Side-chain replacements in a nanobody against EHLA_0847

The target was the UPF0102 protein EHLA_0847 from Eubacteriales: MRRNYGMAAEEAAALFLEEKGIRILERNFRSYHGEIDIIALEKETILIVEVKMRRSKECGTPAEAVNLKKQKRICYTLNYYRMKKQLMDTTAVRFDVIEVDKDLQCHWIKNAFEFQE

The starting nanobody, numbered sequentially along its chain, was: EVQLVESGGGLVQPGGSLRLSCAASGFTSSFVLMGWFRQAPGQEREFVALINLRDGSTDYEDSAKGRFTISRDNAKNTVYLQMNSLKPEDTGVYFCAAPEDIPGTKRAPIYWGQGTQVTVSS

The two are predicted to dock like this:
Amino acid sequence: MRRNYGMAAEEAAALFLEEKGIRILERNFRSYHGEIDIIALEKETILIVEVKMRRSKECGTPAEAVNLKKQKRICYTLNYYRMKKQLMDTTAVRFDVIEVDKDLQCHWIKNAFEFQE
Amino acid sequence: EVQLVESGGGLVQPGGSLRLSCAASGFTSSFVLMGWFRQAPGQEREFVALINLRDGSTDYEDSAKGRFTISRDNAKNTVYLQMNSLKPEDTGVYFCAAPEDIPGTKRAPIYWGQGTQVTVSS
Repeated sequence: MRRNYGMAAEEAAALFLEEKGIRILERNFRSYHGEIDIIALEKETILIVEVKMRRSKECGTPAEAVNLKKQKRICYTLNYYRMKKQLMDTTAVRFDVIEVDKDLQCHWIKNAFEFQE
Repeated sequence: EVQLVESGGGLVQPGGSLRLSCAASGFTSSFVLMGWFRQAPGQEREFVALINLRDGSTDYEDSAKGRFTISRDNAKNTVYLQMNSLKPEDTGVYFCAAPEDIPGTKRAPIYWGQGTQVTVSS
């Protein structure tokens, strides 16, 4: 039962993206050192989406919501994905955050952070 | 300019072994990931093995597990693929690859070597 809470938020984020015409490619993609909640395709751009649950009404900046350590794990996992899926050299990538509140309402933050080594 | 140069290919009998090498040069920063791919005539290039150059962790395509070992020598900027128990279906051109890790770029290309031929006689 505990995982239903996190699954509900991730499902809400996926449906939100699909409603906007964005194709979901992967969910919960894992590497040895990290994971990516949602990998999606907006036209020709790969979206790397972190889903965050908002437990309070307070809002922070998107970059502060995903700390540098987490950003590096996401970027490592992206490169793992790129290698395994043999993505084209010209594939554009963007890092986004979707915040999901207790009512499952989504707030999409585009370009939340840059690639971290 | 970044260069990846493969070597060690050749002709072997089924059940034989080969060790491939991939030497990296010309990079401005350390690569984090390097991998091996192979391509048989008329087929798409397929993933074989991947190694994290910082911690040595690895991943393999299912058919390579237990037969192939990817390893590194960071002092030489070289990655190896030890191939044991080779089968005719392992025949193909083996490519070394590394993704670009330049921060802030909108597009992140993968550097590829020119390949080394592996032939396992049937």

All structures and outcomes here were computed rather than measured, and real binding may differ.

1. The replacement p.Ile110Trp, in the binder's CDR3, came out behind the starting design in the prediction. Ile110 had rested against target Arg82 and Met83, with a backbone hydrogen bond to Asp89. The variant could not be placed reliably on the target, perhaps because the indole ring needed more room than this site offered.

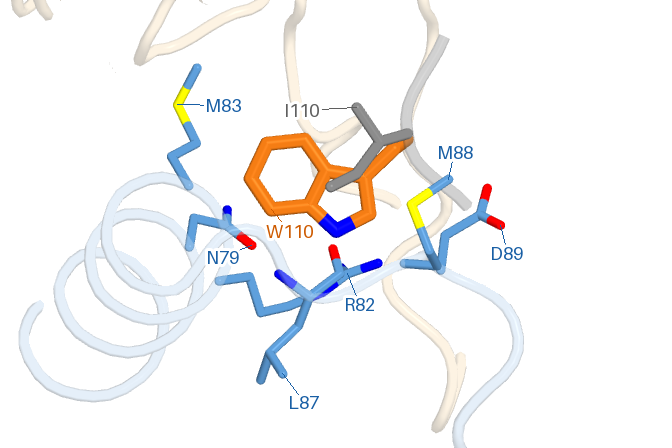
Replacement p.Ile110Trp, with the old side chain gray, the new one orange, and target residues including Arg82, Met83 and Asp89 blue. These views use one predicted model apiece and draw its polar contacts as dashes; the text counts only contacts that most of the models share.

2. For p.Ala97Leu, also in CDR3, the predicted effect was negative. Ala97 had only grazed target Met83, and leucine left the binding arrangement uncertain. A light contact does not necessarily mean there is space for a larger side chain.

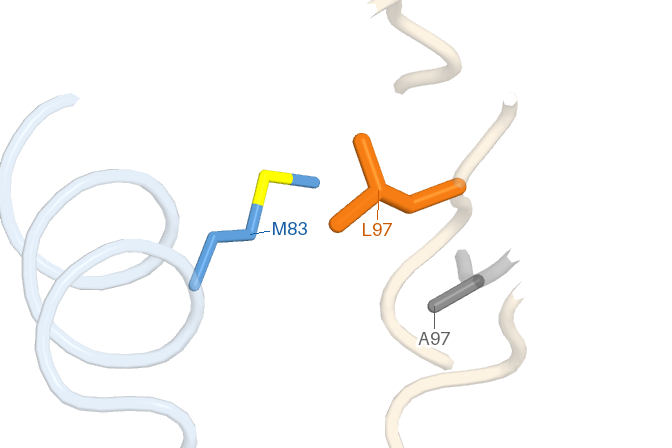
Replacement p.Ala97Leu beside target Met83.

3. In CDR2, p.Asp59Ser lowered predicted affinity. Asp59 had lain against target Tyr80 and hydrogen-bonded to it. The shorter, uncharged serine may have held this surface less well, although no dependable model of the complex emerged to show it.

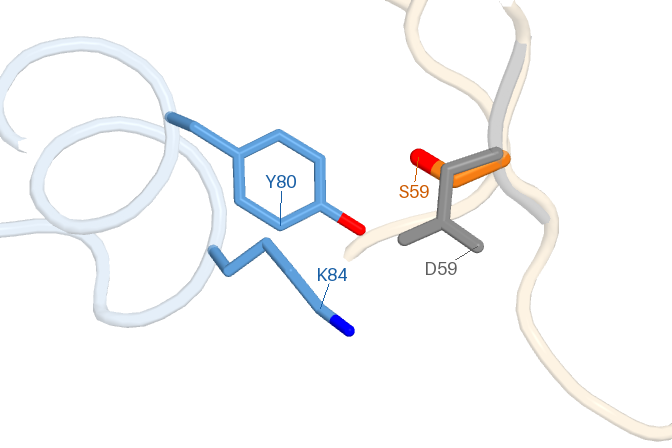
Replacement p.Asp59Ser, laid onto the earlier design's pose, with target Tyr80 and Lys84.

4. The CDR3 variant p.Asp101Pro came out about level in the prediction. Aspartate's contact with target Phe115 gave way to a faint touch on Glu117, while binder framework residue Arg45 gained a hydrogen bond to target Gln86. Loss and gain may have offset each other, and the starting design remained the running best.

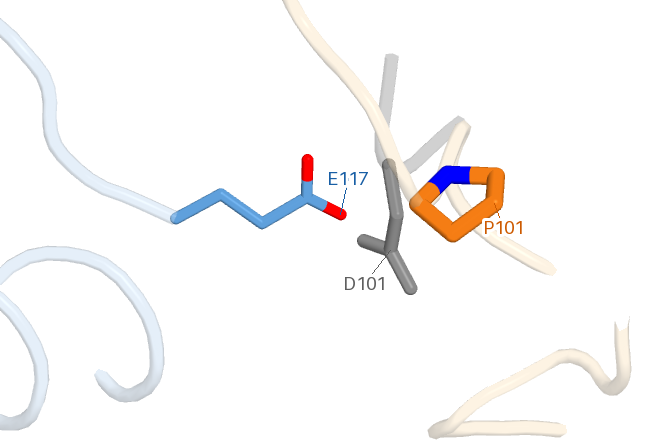
Replacement p.Asp101Pro near target Glu117, with the old binder laid onto the new pose.

5. Combining p.Asn52Asp in CDR2 with p.Asp101Asn in CDR3 gave far higher predicted affinity. Asp52 kept the packing and hydrogen bond with target Tyr76 and added a bond to His33, a suitable partner for a carboxylate. Asn101 stayed against target Phe115, met Glu117 and hydrogen-bonded to Asn79; its neutral amide was plausibly easier to accommodate beside a glutamate. Elsewhere, binder Leu33 reached target Tyr80 and binder Arg45 bonded to target Gln86, while binder Arg54 lost its salt bridge to target Glu117. Neither replacement could be credited alone, and both entered the running best.

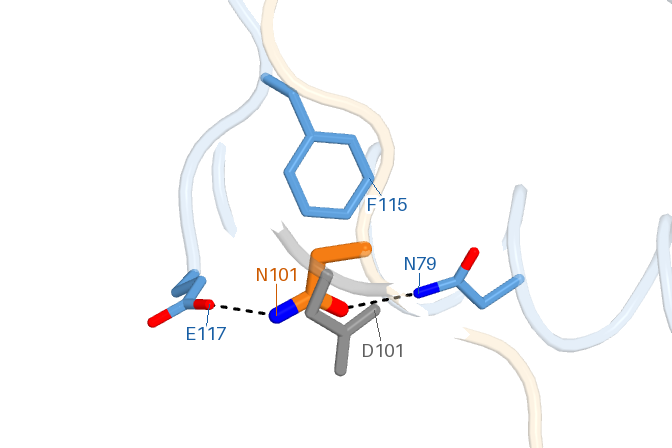
Replacement p.Asp101Asn with target Asn79, Phe115 and Glu117.

6. With p.Pro109Arg in CDR3, the binder came out ahead in the prediction. In the running best, proline had only brushed target Arg82 and Asp89, whereas arginine lay against Asp89 and formed a salt bridge with it. Neighbouring contacts shifted too: binder Lys106 gained a backbone hydrogen bond to target Arg82 and contacts with Val93 and Phe95, while binder Arg107 and Ala108 lost hydrogen bonds. Both the charge pairing and the resettled loop may have helped. Arg109 was carried forward.

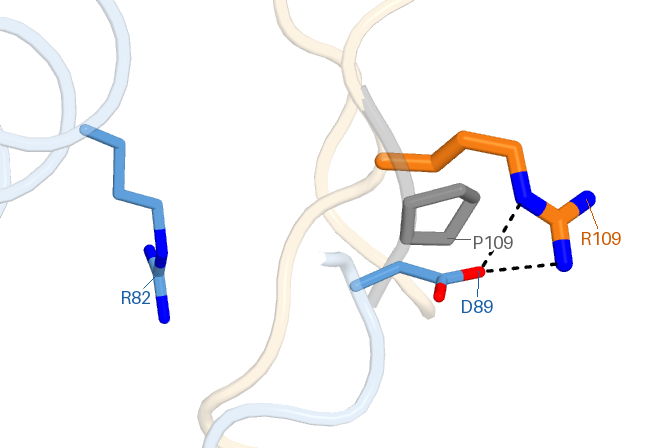
Replacement p.Pro109Arg with target Arg82 and Asp89.

7. The adjacent replacement p.Ala108Thr left predicted affinity essentially unchanged and was not kept. Threonine leaned on target Arg82 as alanine had, and its hydroxyl found no partner on the target. Binder Lys106 lost contact with target Val93 and Phe95, at no evident net cost.

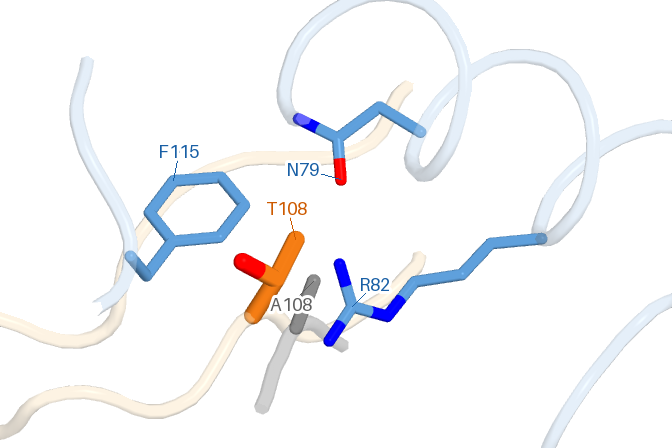
Replacement p.Ala108Thr with target Asn79, Arg82 and Phe115.

8. The predicted effect of p.Asp52Pro in CDR2 was negative. Asp52 had hydrogen-bonded to target His33 and Tyr76, but proline, with no polar side-chain group, merely skimmed Tyr76. Binder Asp55 also lost its bond to target His33, suggesting that the wider polar network had been disturbed.

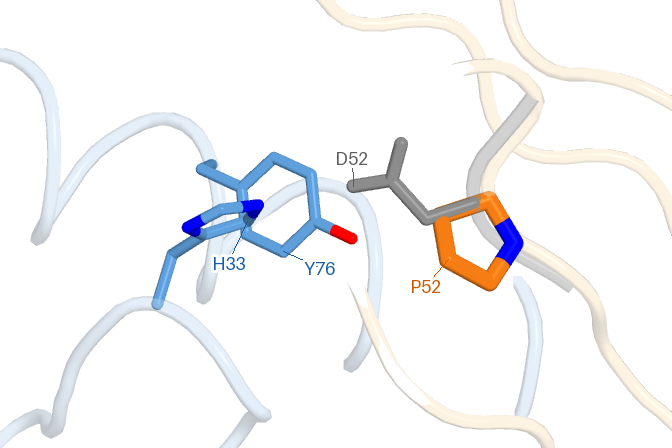
Replacement p.Asp52Pro with target His33 and Tyr76.

9. The CDR1 variant p.Gly35Arg came out far behind in the prediction. Gly35 had sat just within reach of target Met83, and with arginine no trustworthy placement of the binder was found. A long, charged side chain probably fitted poorly so close to this hydrophobic residue.

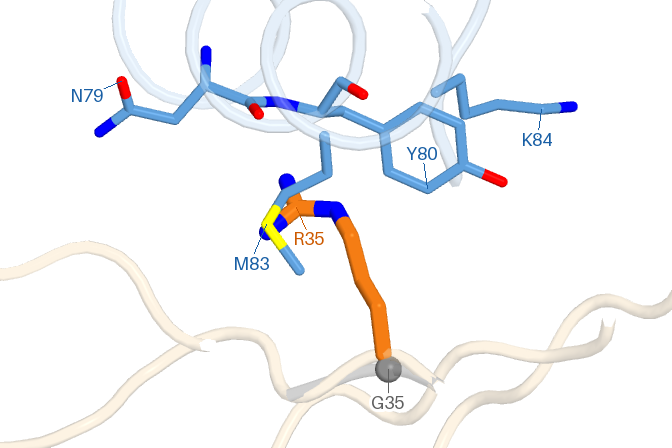
Replacement p.Gly35Arg, laid onto the earlier design's pose, with target Asn79, Tyr80, Met83 and Lys84.

10. Together, p.Asp59Ser in CDR2 and p.Lys106Met in CDR3 lowered predicted affinity. Ser59 preserved the contacts with target Tyr80 but lacked the salt bridge to Lys84 that aspartate made in the running best. Met106 kept the backbone bond to target Arg82, exchanged contact with Val93 for Phe115, and gave up the salt bridge to Glu114. The lost polar interactions were a plausible cause, but serine had already fared worse alone in variant 3, so methionine's share was unclear.

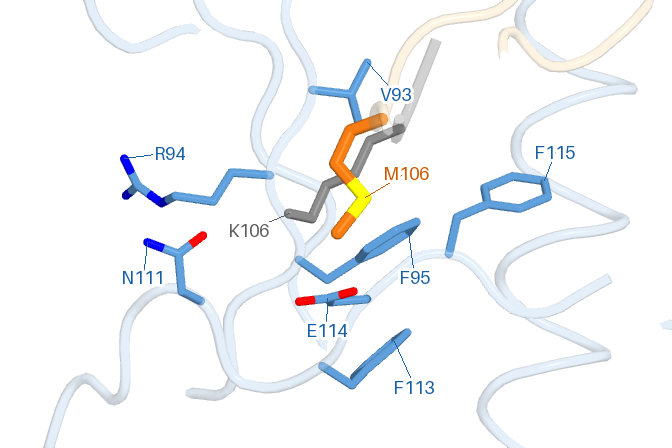
Replacement p.Lys106Met among target residues including Val93, Phe95, Glu114 and Phe115.

11. Pairing p.Gly35Ala in CDR1 with p.Arg107Gly in CDR3 had a strongly negative predicted effect. Ala35, like glycine, hardly met target Met83, while Gly107 lost arginine's contact with target Thr90 and only grazed Arg82. Binder Arg45 lost a hydrogen bond to target Gln86, and binder Lys106 lost packing with target Val93 and Glu114. Crowding at position 35 or a more flexible CDR3 could have been responsible; the variant did not separate them.

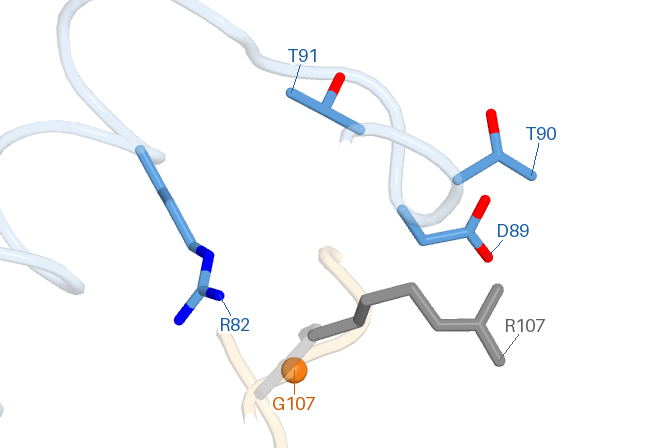
Replacement p.Arg107Gly with target Arg82, Asp89, Thr90 and Thr91.

12. A variant carrying p.Pro99Val and p.Arg107Asn, both in CDR3, had far lower predicted affinity. Val99 retained proline's contacts with target Asn79 and Met83, but Asn107 left target Thr90 and made only glancing contact with Arg82 and Asp89. Binder Ile110 exchanged target Met83 and Gln86 for Arg82. Losing either proline's rigidity or arginine's reach may have reshaped the loop.

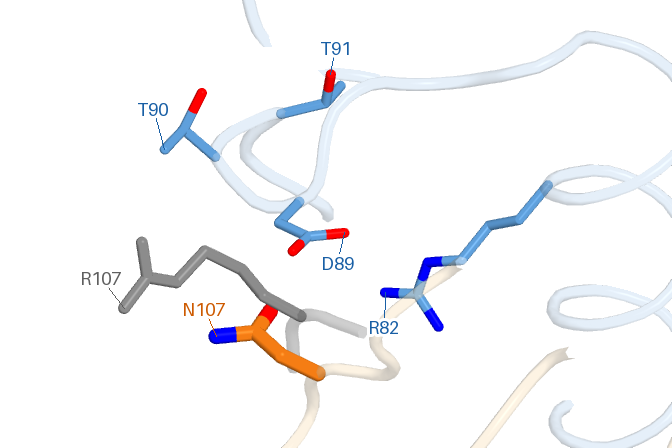
Replacement p.Arg107Asn with target Arg82, Asp89, Thr90 and Thr91.

13. In CDR2, p.Asp59Trp came out behind in the prediction. Tryptophan spread across target Ser31, Tyr32, Tyr76 and Tyr80, but forfeited the hydrogen bond to Tyr80 and the salt bridge to Lys84. Binder Phe47 also parted from that lysine. Broader packing apparently did not make up for the specific polar bonds.

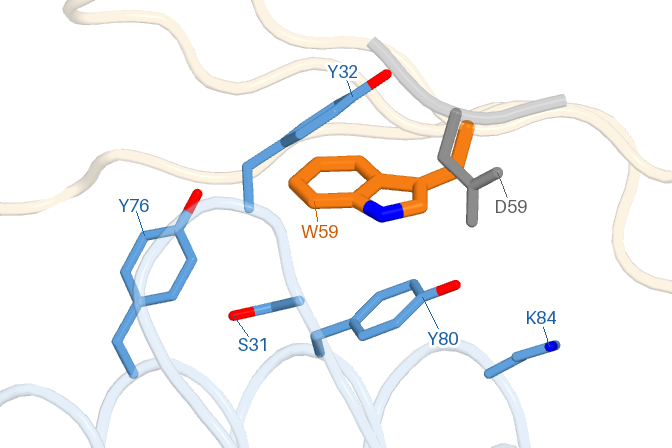
Replacement p.Asp59Trp with target Ser31, Tyr32, Tyr76, Tyr80 and Lys84.

14. For p.Lys106Asn in CDR3, the predicted effect was positive. Asparagine kept the backbone bond to target Arg82 and the packing against Val93 and Phe95. It traded the salt bridge with target Glu114 for a hydrogen bond and added bonds to the backbone of Val93 and Phe115. A compact amide, able to donate and accept hydrogen bonds, seemed to suit this accessible main chain better than a flexible lysine. The variant became the running best.

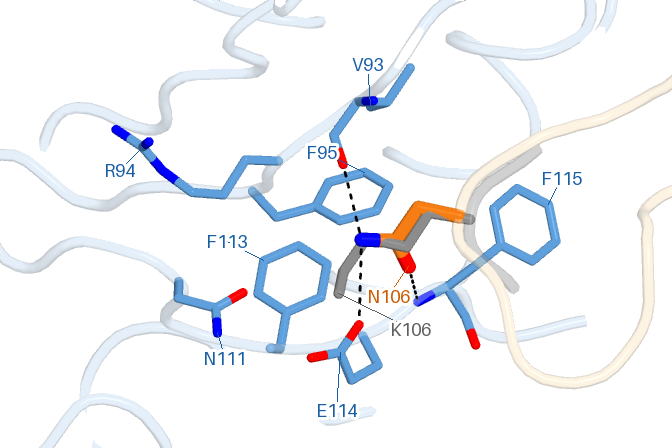
Replacement p.Lys106Asn among target residues including Val93, Phe95, Glu114 and Phe115.

15. With p.Leu33Ala in CDR1, predicted affinity was lower. Leucine had spanned Tyr76 and Asn79 on a target helix, whereas alanine reached only Tyr76. The binder's CDR2 also rearranged its hydrogen bonds, with losses at Asp52, Asp55 and Thr58 and gains at Ser57 and Asp59. Leucine's bulk may therefore have helped seat the neighbouring loop as well as covering the helix.

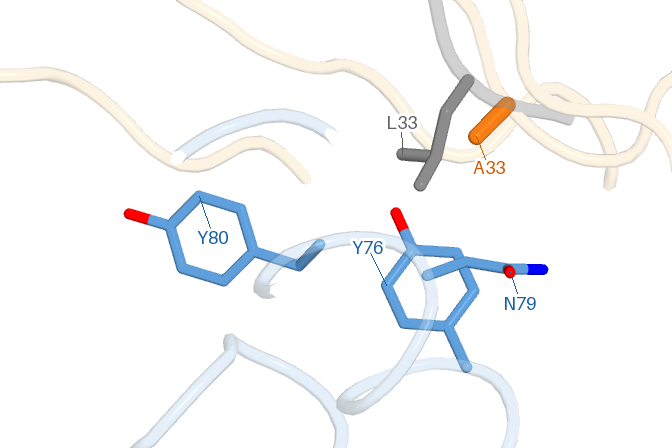
Replacement p.Leu33Ala with target Tyr76, Asn79 and Tyr80.

16. The combination of p.Leu33Thr in CDR1 and p.Ile110Leu in CDR3 came out behind in the prediction. Thr33 touched target Met83 instead of Tyr76 and Asn79, while Leu110 kept isoleucine's target partners, Met83 and Gln86. Despite gains around target His33 and Tyr80, the binder framework lost contacts with target Gln86 and Lys84. The result echoed variant 15, although a cost from Leu110 could not be excluded.

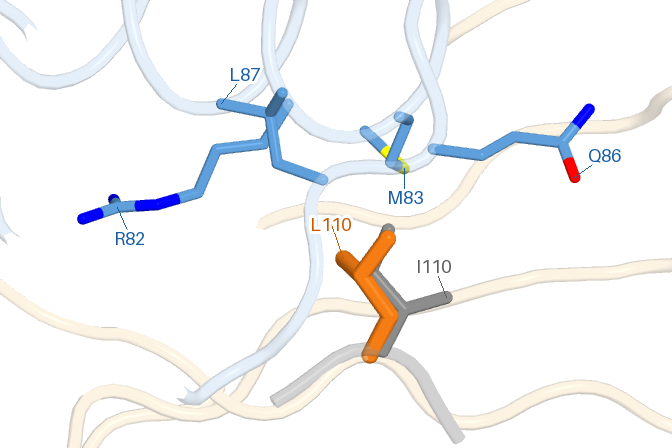
Replacement p.Ile110Leu with target Arg82, Met83, Gln86 and Leu87.

17. The CDR2 replacement p.Asp59Asn had a roughly neutral predicted effect and was not adopted. Asparagine preserved the packing and hydrogen bond with target Tyr80 and engaged Lys84 through a hydrogen bond in place of the salt bridge. Set beside serine and tryptophan, it suggested that size and polar bonding to both partners mattered more than charge.

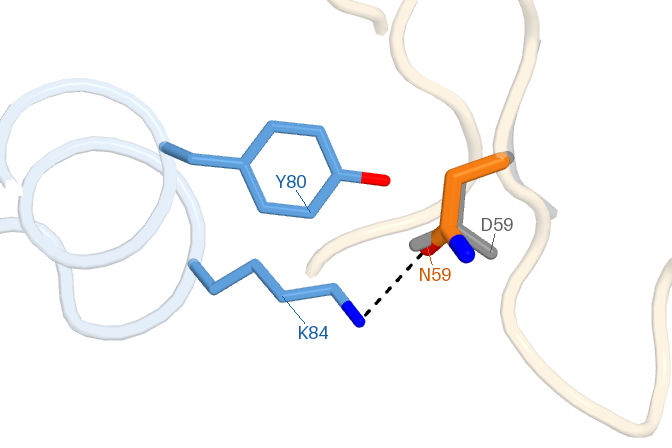
Replacement p.Asp59Asn with target Tyr80 and Lys84.

The best design overall was variant 14, carrying p.Asn52Asp, p.Asp101Asn, p.Lys106Asn and p.Pro109Arg. It came out far ahead of the start in the prediction, with a confidently modelled interface.

Its sequence was: EVQLVESGGGLVQPGGSLRLSCAASGFTSSFVLMGWFRQAPGQEREFVALIDLRDGSTDYEDSAKGRFTISRDNAKNTVYLQMNSLKPEDTGVYFCAAPENIPGTNRARIYWGQGTQVTVSS

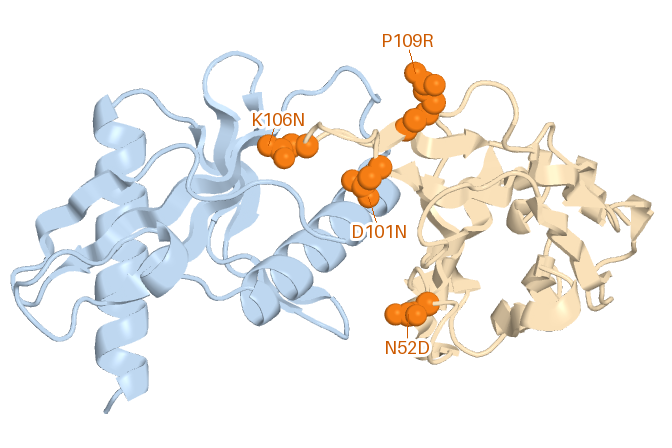
The whole final complex, with the target pale blue, the binder pale orange, and side chains that differ from the start as orange spheres.

Against this target, the predictions favored a binder that covered the helical surface from Tyr76 to Lys84 with hydrophobic side chains, supplied here by binder Val32, Leu33, Phe37, Phe47, Leu50, Pro99 and Ile110. Around that patch they favored well-matched polar groups. In CDR2 these were aspartate at 52, facing target His33 and Tyr76, and aspartate or asparagine at 59, facing target Tyr80 and Lys84. In CDR3 they were asparagine at 101 for target Asn79, asparagine at 106 for the target backbone at Val93 and Phe115, and arginine at 109 for target Asp89. The gain from Asp52 and Asn101 was seen only as a pair.

The predictions disfavored extra bulk near target Met83, as with binder Arg35, Leu97 or Trp110, along with a smaller residue at 33, proline at 52, and serine or tryptophan at 59. They also leaned toward keeping binder Pro99 and Arg107, though these were changed only in combination. Overall, they favored preserving the close fit over the helix and adding hydrogen bonds and charge pairing around its rim.